The target is a small secreted protein from Cercospora.

Target sequence: MKSTIILALSALSGFALAGNDHSEHNCCFRNDGTGQKWATHQELTKKACGDFAQGTYDSGVCTENANIRRIDGAAFEAACKAHSGEVHIVDKDHVKGAYRGTC

Starting nanobody, numbered sequentially like the target: QVQLVESGGGLVQTGGSLRLSCAASGRTDSIYFIGWFRQAPGKEREFVSSIWLKHDVPFYANSVKGRFTISRDNAKNTVYLQMNSLKAEDTAVYYCAALTTKITGYDRPEDYDYWGQGTQVTVSS

Backbone model:
């Protein structure tokens, strides 16, 4: 499988598979309790996921149903920030969207 | 169940400005997004801007960022598109649309359930 670059290195290549798997979305937050480092926020992720018909929350991530449509990352981040007051985070700059249960 | 009426289109010189309005009536409490789309002759309808009403969050196509601003007047069920620094390539029929299903997306015409009649914007040099 080395001769082909359909999958290629044009470079780059249609290695679409090298990319980022953005099908799992989560919210992240930071505060004094996290030492001002970004940490995952499970309840906030669940609340944000509830805004999306194609999203299913499980174990800290909101997974899109690709048969319906992928969840846009900017929209998911907006939902994280919009629900932040419900989890007592006042500063929306201390909230962001991320992927794969990471920050 | 939702009616949308656009206004504010017209003829303007390059560099000029226009403000479009989209007045919504009917079951407006069911609307998640109001969006603006445009279609030039011979081209597909393309996303311009939308606003997520519940969260008051705007989105923009890359081609209009920094020039167009979407906003709303909650009391009047009206969404505005302020279009500044207009260019010839902005010439199109502009459509207002409403998304009333729980969100699946905000930037594709096929996701929107209700459409206005369109208003012509023409940018001349």
């Amino acid at each position: 499988m080395k001769s082909t670059i359909i999958l290629a290195l044009s470079a780059l290549s249609g290695f679409a598979l090298a990319g980022n798997d953005h099908s799992e979305h989560n919210c992240c937050f930071r505060n004094d309790g996290t030492g001002q480092k970004w940490a995952t926020h499970q309840e906030l992720t669940k609340k944000a996921c509830g805004d999306f018909a194609q999203g299913t929350y499980d174990s800290g991530v909101c997974t899109e149903n690709a048969n319906i449509r992928r969840i846009d990352g900017a929209a998911f981040e907006a939902a994280c920030k919009a629900h932040s007051g419900e989890v007592h985070i006042v500063d929306k700059d201390h909230v962001k969207g991320a992927y794969r249960g990471t920050c | 169940q939702v009616q949308l009426v656009e206004s504010g289109g017209g003829l303007v010189q390059t560099g000029g400005s226009l403000r479009l309005s989209c007045a919504a009536s009917g079951r407006t409490d069911s609307i998640y997004f109001i969006g603006w789309f445009r279609q030039a002759p011979g081209k597909e309808r393309e996303f311009v801007s939308s606003i997520w009403l519940k969260h008051d969050v705007p989105f923009y196509a890359n081609s209009v960022k920094g020039r167009f601003t979407i906003s709303r007047d909650n009391a009047k069920n009206t969404v505005y598109l302020q279009m500044n620094s207009l260019k010839a390539e902005d010439t199109a029929v502009y459509y207002c649309a409403a998304l009333t299903t729980k969100i699946t997306g905000y930037d594709r015409p096929e996701d929107y359930d209700y459409w206005g009649q369109g208003t012509q914007v023409t940018v001349s040099s």

All structures and binding effects here are computed and would need experiments to confirm them.

## Candidate 1

Does Lys102Asn + Gly105Met disrupt the binder's association with the target?

Prediction: Yes, severely. In the parent's CDR3, Lys102 hydrogen-bonds to the target's Gly50 backbone and lies against Asp51 and Ala53, while Gly105 grazes target Arg69. The candidate has no reliable docking position, and neither substitution can be singled out.

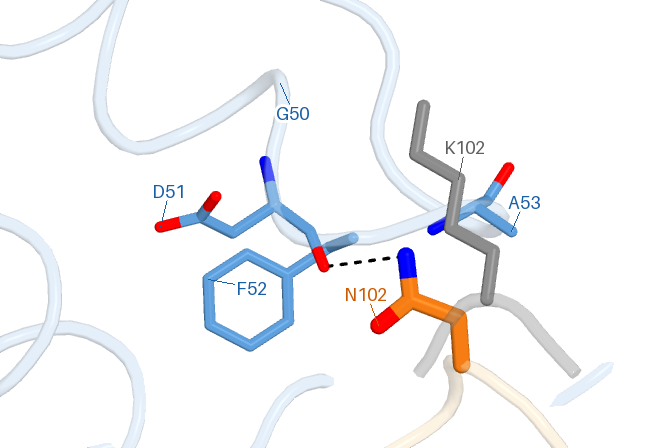
Lys102Asn near target Gly50, Asp51 and Ala53, with the old side chain gray, the new one orange and target residues blue. In every panel, a dashed line is a polar contact in that particular model; only those that persist from model to model count as bonds in the text.

## Candidate 2

What is the expected binding outcome of Gly105Arg?

Prediction: Probably much diminished binding, with no dependable placement on the target. Arginine brings bulk and positive charge near target Arg69, either of which could interfere.

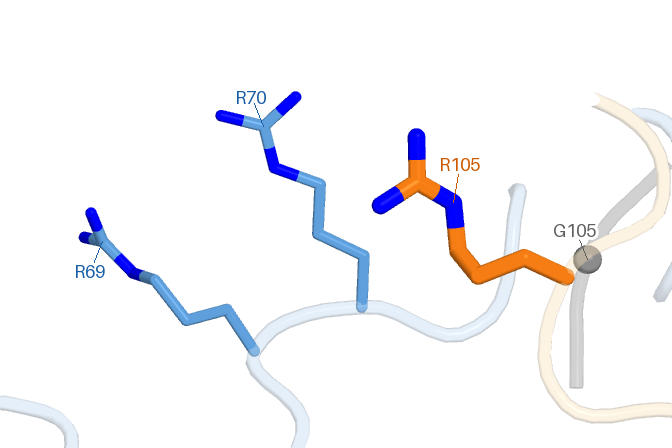
Gly105Arg beside target Arg69 and Arg70.

## Candidate 3

What's the binding verdict on Trp52Leu + Lys102Val?

Prediction: Unfavorable, with far weaker binding and an uncertain docking position. The parent's Trp52, in CDR2, rests on target Asp51, Phe52, Ala75, Ala78 and Ala79. Leucine offers less surface, and valine lacks Lys102's hydrogen-bonding side chain, so either could matter.

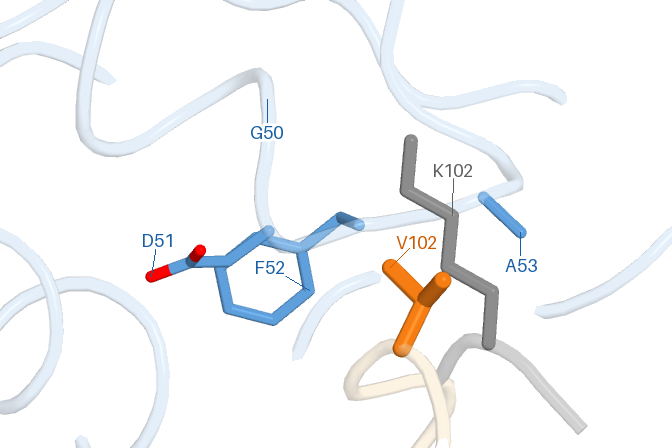
Lys102Val near target Gly50, Asp51 and Ala53.

## Candidate 4

Does Tyr106Ile + Arg108Lys disrupt association?

Prediction: Yes, association is disrupted. The parent's Tyr106 leans on target Asp72, and its Arg108 sits against the like-charged target Arg69. The pair removes the ring and keeps the charge, but without a trustworthy modelled complex the cause stays open.

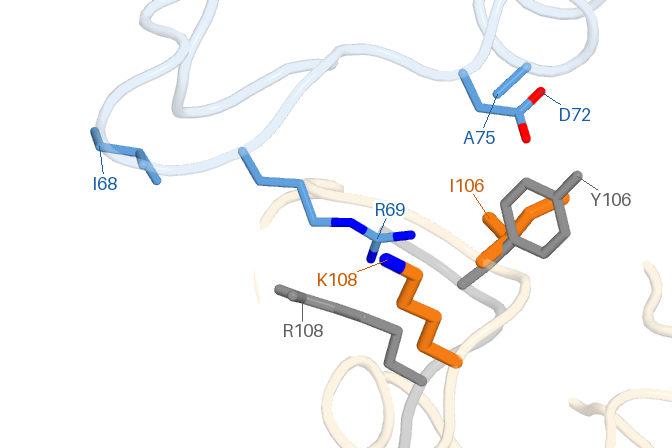
Tyr106Ile + Arg108Lys near target Arg69 and Asp72.

## Candidate 5

What binding outcome is expected of Gly105Tyr?

Prediction: Probably much diminished binding, again without a settled position. Since neutral tyrosine fares as badly as arginine, this CDR3 site may need glycine's small size or backbone freedom.

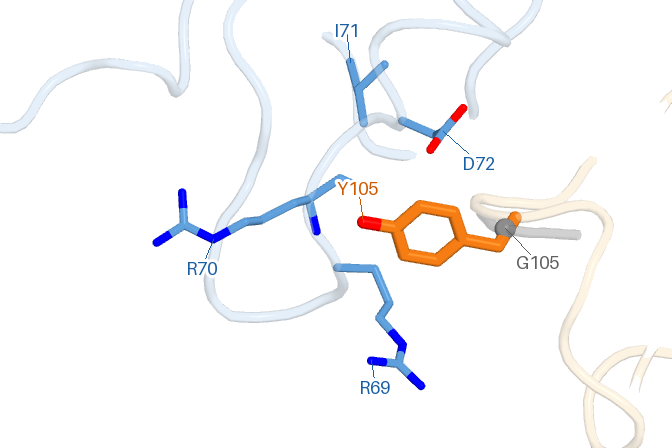
Gly105Tyr near target Arg69, Arg70 and Asp72.

## Candidate 6

What's the binding verdict on Ile103Leu?

Prediction: Indifferent, with no real change. The binder's Ile103 only brushes target residues Asp51 through Gln54. Leucine settles against target Gln54 and Ile68 to no evident advantage, so the parent stays.

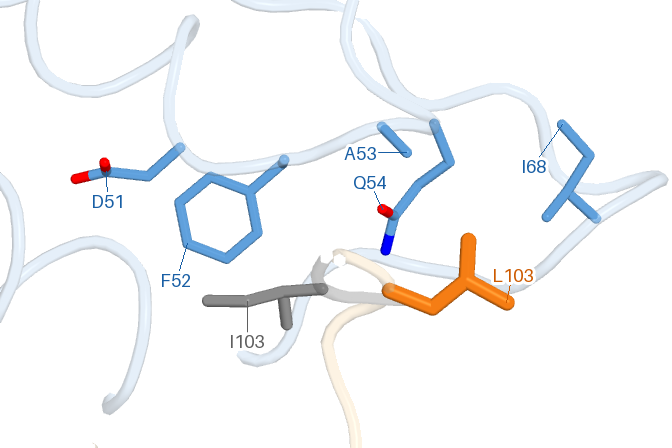
Ile103Leu near target Gln54 and Ile68.

## Candidate 7

Does Trp52Phe disrupt association?

Prediction: Yes, severely, and no convincing complex emerges. An aromatic ring alone seems insufficient: tryptophan's broader face is probably needed to cover target Phe52 and the neighboring helical alanines.

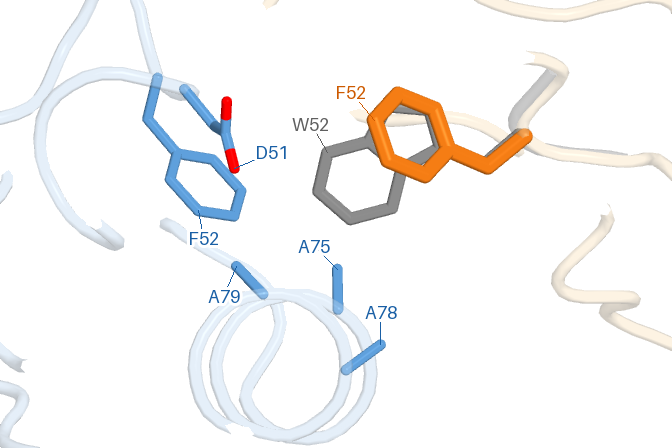
Trp52Phe, laid onto the parent's pose, near target Phe52, Ala75, Ala78 and Ala79.

## Candidate 8

What is the expected binding outcome of His55Lys?

Prediction: Probably much diminished binding, with docking left uncertain. His55, in the binder's CDR2, hydrogen-bonds to target Asp51 and nestles against Ala82 and His83. Lysine could complement the aspartate, but this site appears to prefer a flat ring.

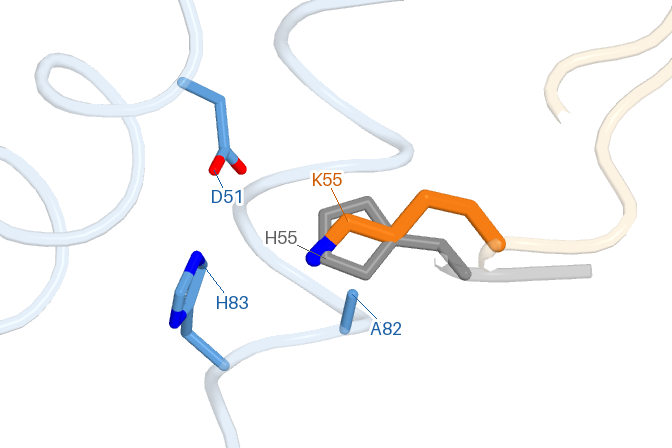
His55Lys near target Asp51, Ala82 and His83.

## Candidate 9

What's the binding verdict on Ile103Met?

Prediction: Favorable, with stronger binding. Where isoleucine made only glancing contact, methionine packs against target Phe52 and forms a backbone-to-backbone hydrogen bond with Ala53. Its flexible, unbranched chain may let the loop seat more closely. This becomes the parent.

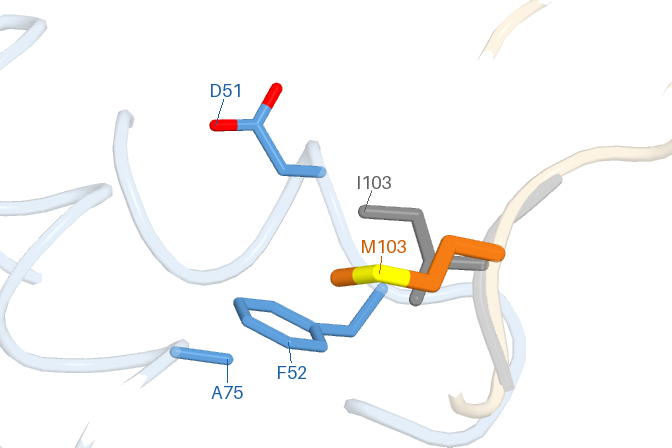
Ile103Met near target Asp51, Phe52 and Ala75.

## Candidate 10

Does Asp111Tyr disrupt association?

Prediction: Yes, severely. The salt bridge from the binder's CDR3 Asp111 to target Arg69 gives way to simple packing. Binder Asp107 also loses its bridge to Arg69, and binder Thr104 leaves target Ile68. The acid probably helps hold this part of the loop in place.

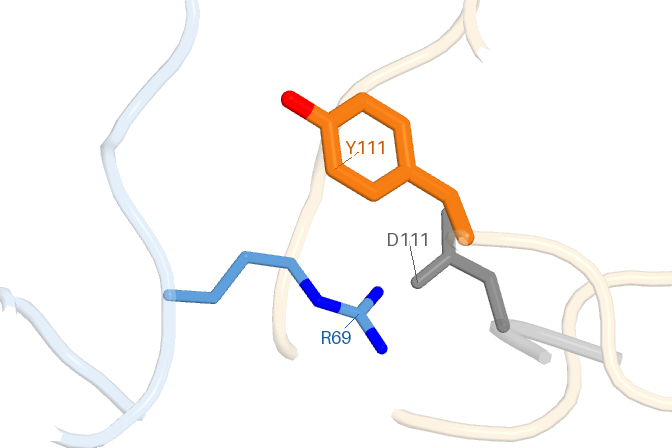
Asp111Tyr beside target Arg69.

## Candidate 11

What binding outcome is expected of Thr104Phe?

Prediction: Probably diminished binding. The binder's Thr104 makes a backbone hydrogen bond to target Gln54 and touches Ile68. Phenylalanine only skims target Gln54, Arg69 and Arg70, and binder Asp107 loses its salt bridge. The ring may be too bulky here.

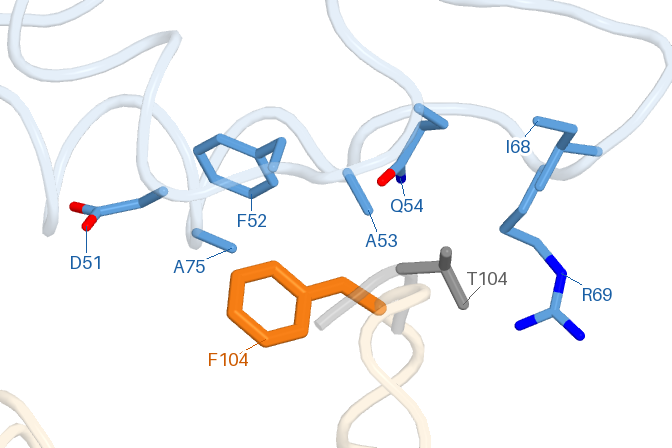
Thr104Phe near target Gln54, Ile68 and Arg69.

## Candidate 12

What's the binding verdict on Arg108Glu?

Prediction: Favorable, with stronger binding, although binder Phe59 loses contact with target Ala78. Glutamate hardly touches target Arg69, so the gain likely reflects relief of charge repulsion rather than a new salt bridge. This is the new parent.

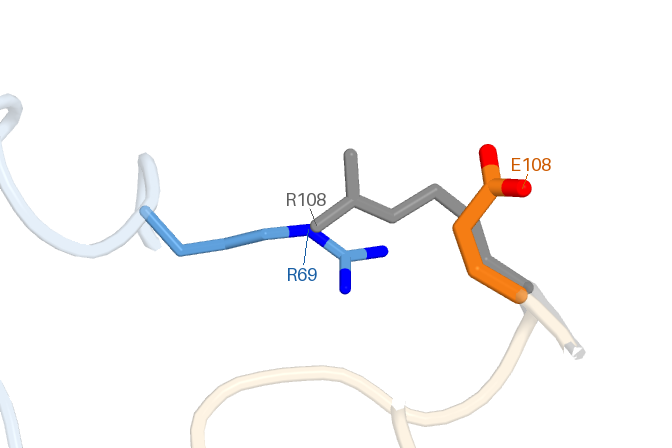
Arg108Glu beside target Arg69.

## Candidate 13

Does His55Tyr + Leu99Lys disrupt association?

Prediction: No, association is promoted, and both substitutions carry forward. The binder's Tyr55 keeps histidine's hydrogen bond to target Asp51 and adds one to His83, though binder Thr104 slips off target Ile68. Binder position 99 has no lasting target contact before or after, but the two effects cannot be separated.

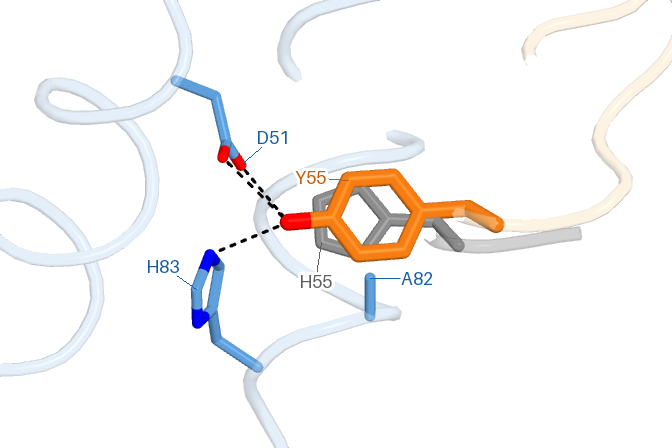
His55Tyr near target Asp51, Ala82 and His83.

## Candidate 14

What is the expected binding outcome of Met103Tyr?

Prediction: Probably much diminished binding. Tyrosine keeps methionine's contacts and adds target Ala75 and a hydrogen bond to the Asp72 backbone. However, binder Lys54 loses its salt bridge to target Asp51, and binder Thr104 shifts its packing from target Gln54 to Ile68. Accommodating the ring may displace its neighbors.

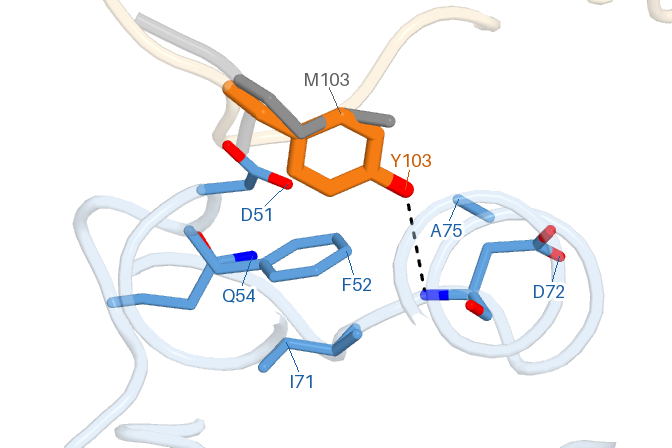
Met103Tyr near target Phe52, Asp72 and Ala75.

## Candidate 15

What's the binding verdict on Met103Thr?

Prediction: Unfavorable, with far weaker binding. Threonine retains the contacts with target Phe52 and Ala53, so these do not explain the drop. The bridge from binder Lys54 to target Asp51 disappears, and the shorter, more polar side chain may fill the site poorly.

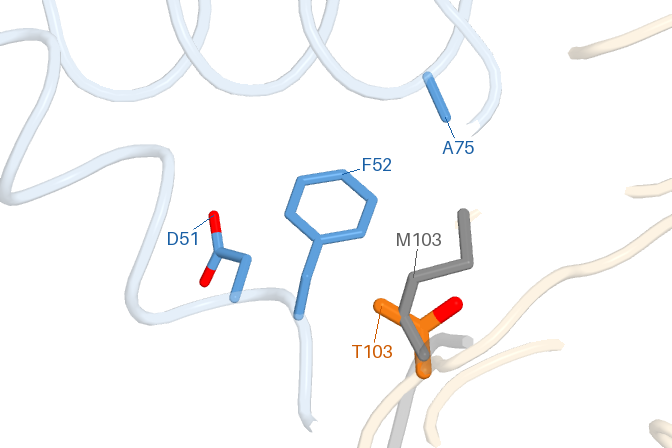
Met103Thr near target Asp51, Phe52 and Ala75.

## Candidate 16

Does Tyr55Phe disrupt association?

Prediction: No, association is essentially unaffected, and the parent stays. Phenylalanine gives up the hydrogen bonds to target Asp51 and His83 but still rests against both and Ala82. The ring therefore seems to matter more than the hydroxyl.

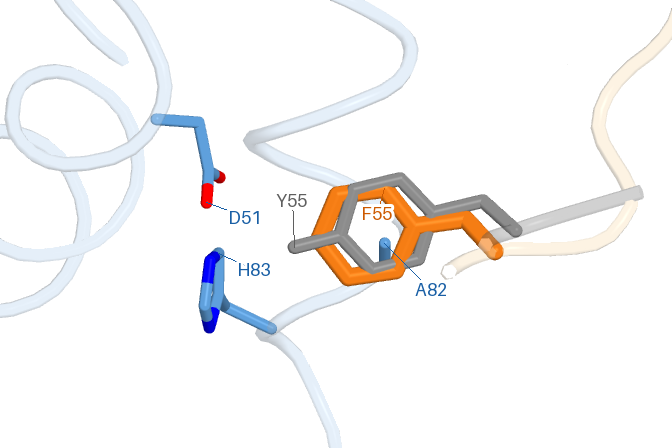
Tyr55Phe near target Asp51, Ala82 and His83.

## Candidate 17

What binding outcome is expected of Tyr106Asn?

Prediction: Probably much diminished binding. The parent's Tyr106 both hydrogen-bonds to and lies against target Asp72. Asparagine, apparently too short to do so, merely grazes target Arg69 and Ala75, and binder Lys54 loses its salt bridge.

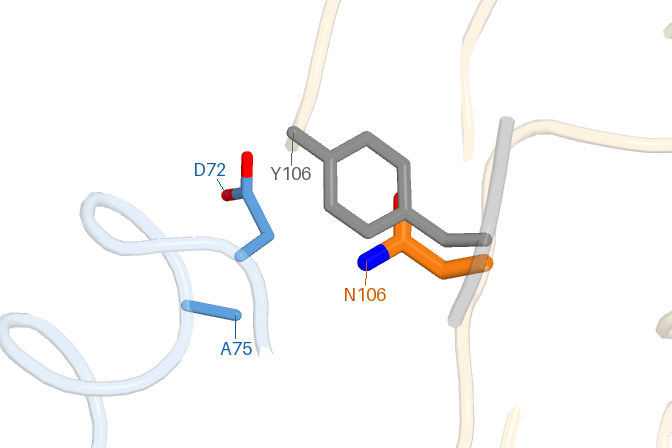
Tyr106Asn near target Asp72 and Ala75.

## Candidate 18

What's the binding verdict on Tyr106Ile + Glu108Gln?

Prediction: Unfavorable, with far weaker binding. Isoleucine abandons target Asp72, both new residues only brush target Arg69, and binder Lys54's bridge again breaks. This resembles Tyr106Asn, though neutralizing the binder's Glu108 may contribute too.

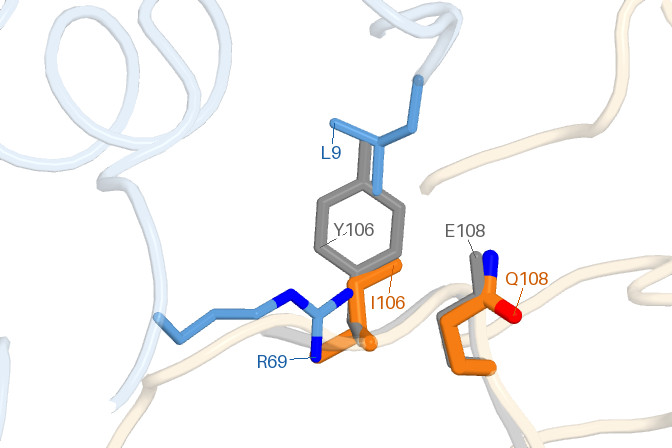
Tyr106Ile + Glu108Gln, with the parent laid onto the new pose, showing target Leu9 and Arg69.

## The resulting design

The best design carries His55Tyr + Leu99Lys + Ile103Met + Arg108Glu. It is predicted to bind far better than the starting nanobody, with a confidently modelled interface.

Final sequence: QVQLVESGGGLVQTGGSLRLSCAASGRTDSIYFIGWFRQAPGKEREFVSSIWLKYDVPFYANSVKGRFTISRDNAKNTVYLQMNSLKAEDTAVYYCAAKTTKMTGYDEPEDYDYWGQGTQVTVSS

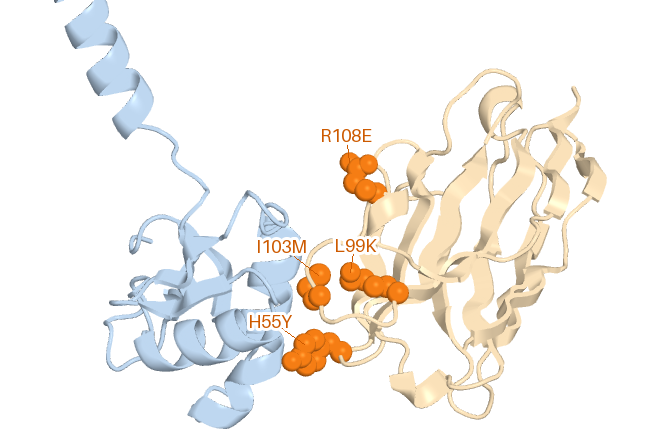
The final complex, with the target pale blue, the binder pale orange and side chains differing from the start as orange spheres.

## What does this target want from a binder?

Against the target's helices, the predictions favor a broad tryptophan at binder position 52 and an aromatic ring at 55, either tyrosine or phenylalanine. Binder Val57 and Phe59 extend the packing over the target's alanines. Binder Lys54 and Lys102 meet target Asp51, and Lys54's salt bridge vanishes in several candidates predicted to bind much more weakly.

In the binder's CDR3, they favor flexible methionine at 103 against target Phe52, compact threonine at 104, glycine at 105, and tyrosine at 106 to reach target Asp72. Around target Arg69 they favor acids: binder Asp107 and Asp111 for salt bridges, and Glu108 in place of a positive charge.

They disfavor shrinking binder positions 52 or 106, lysine at 55, tyrosine or threonine at 103, bulk at 104 or 105, and removing the acid at 111. Extra contacts at one position do not ensure better predicted binding, particularly when salt bridges are lost elsewhere.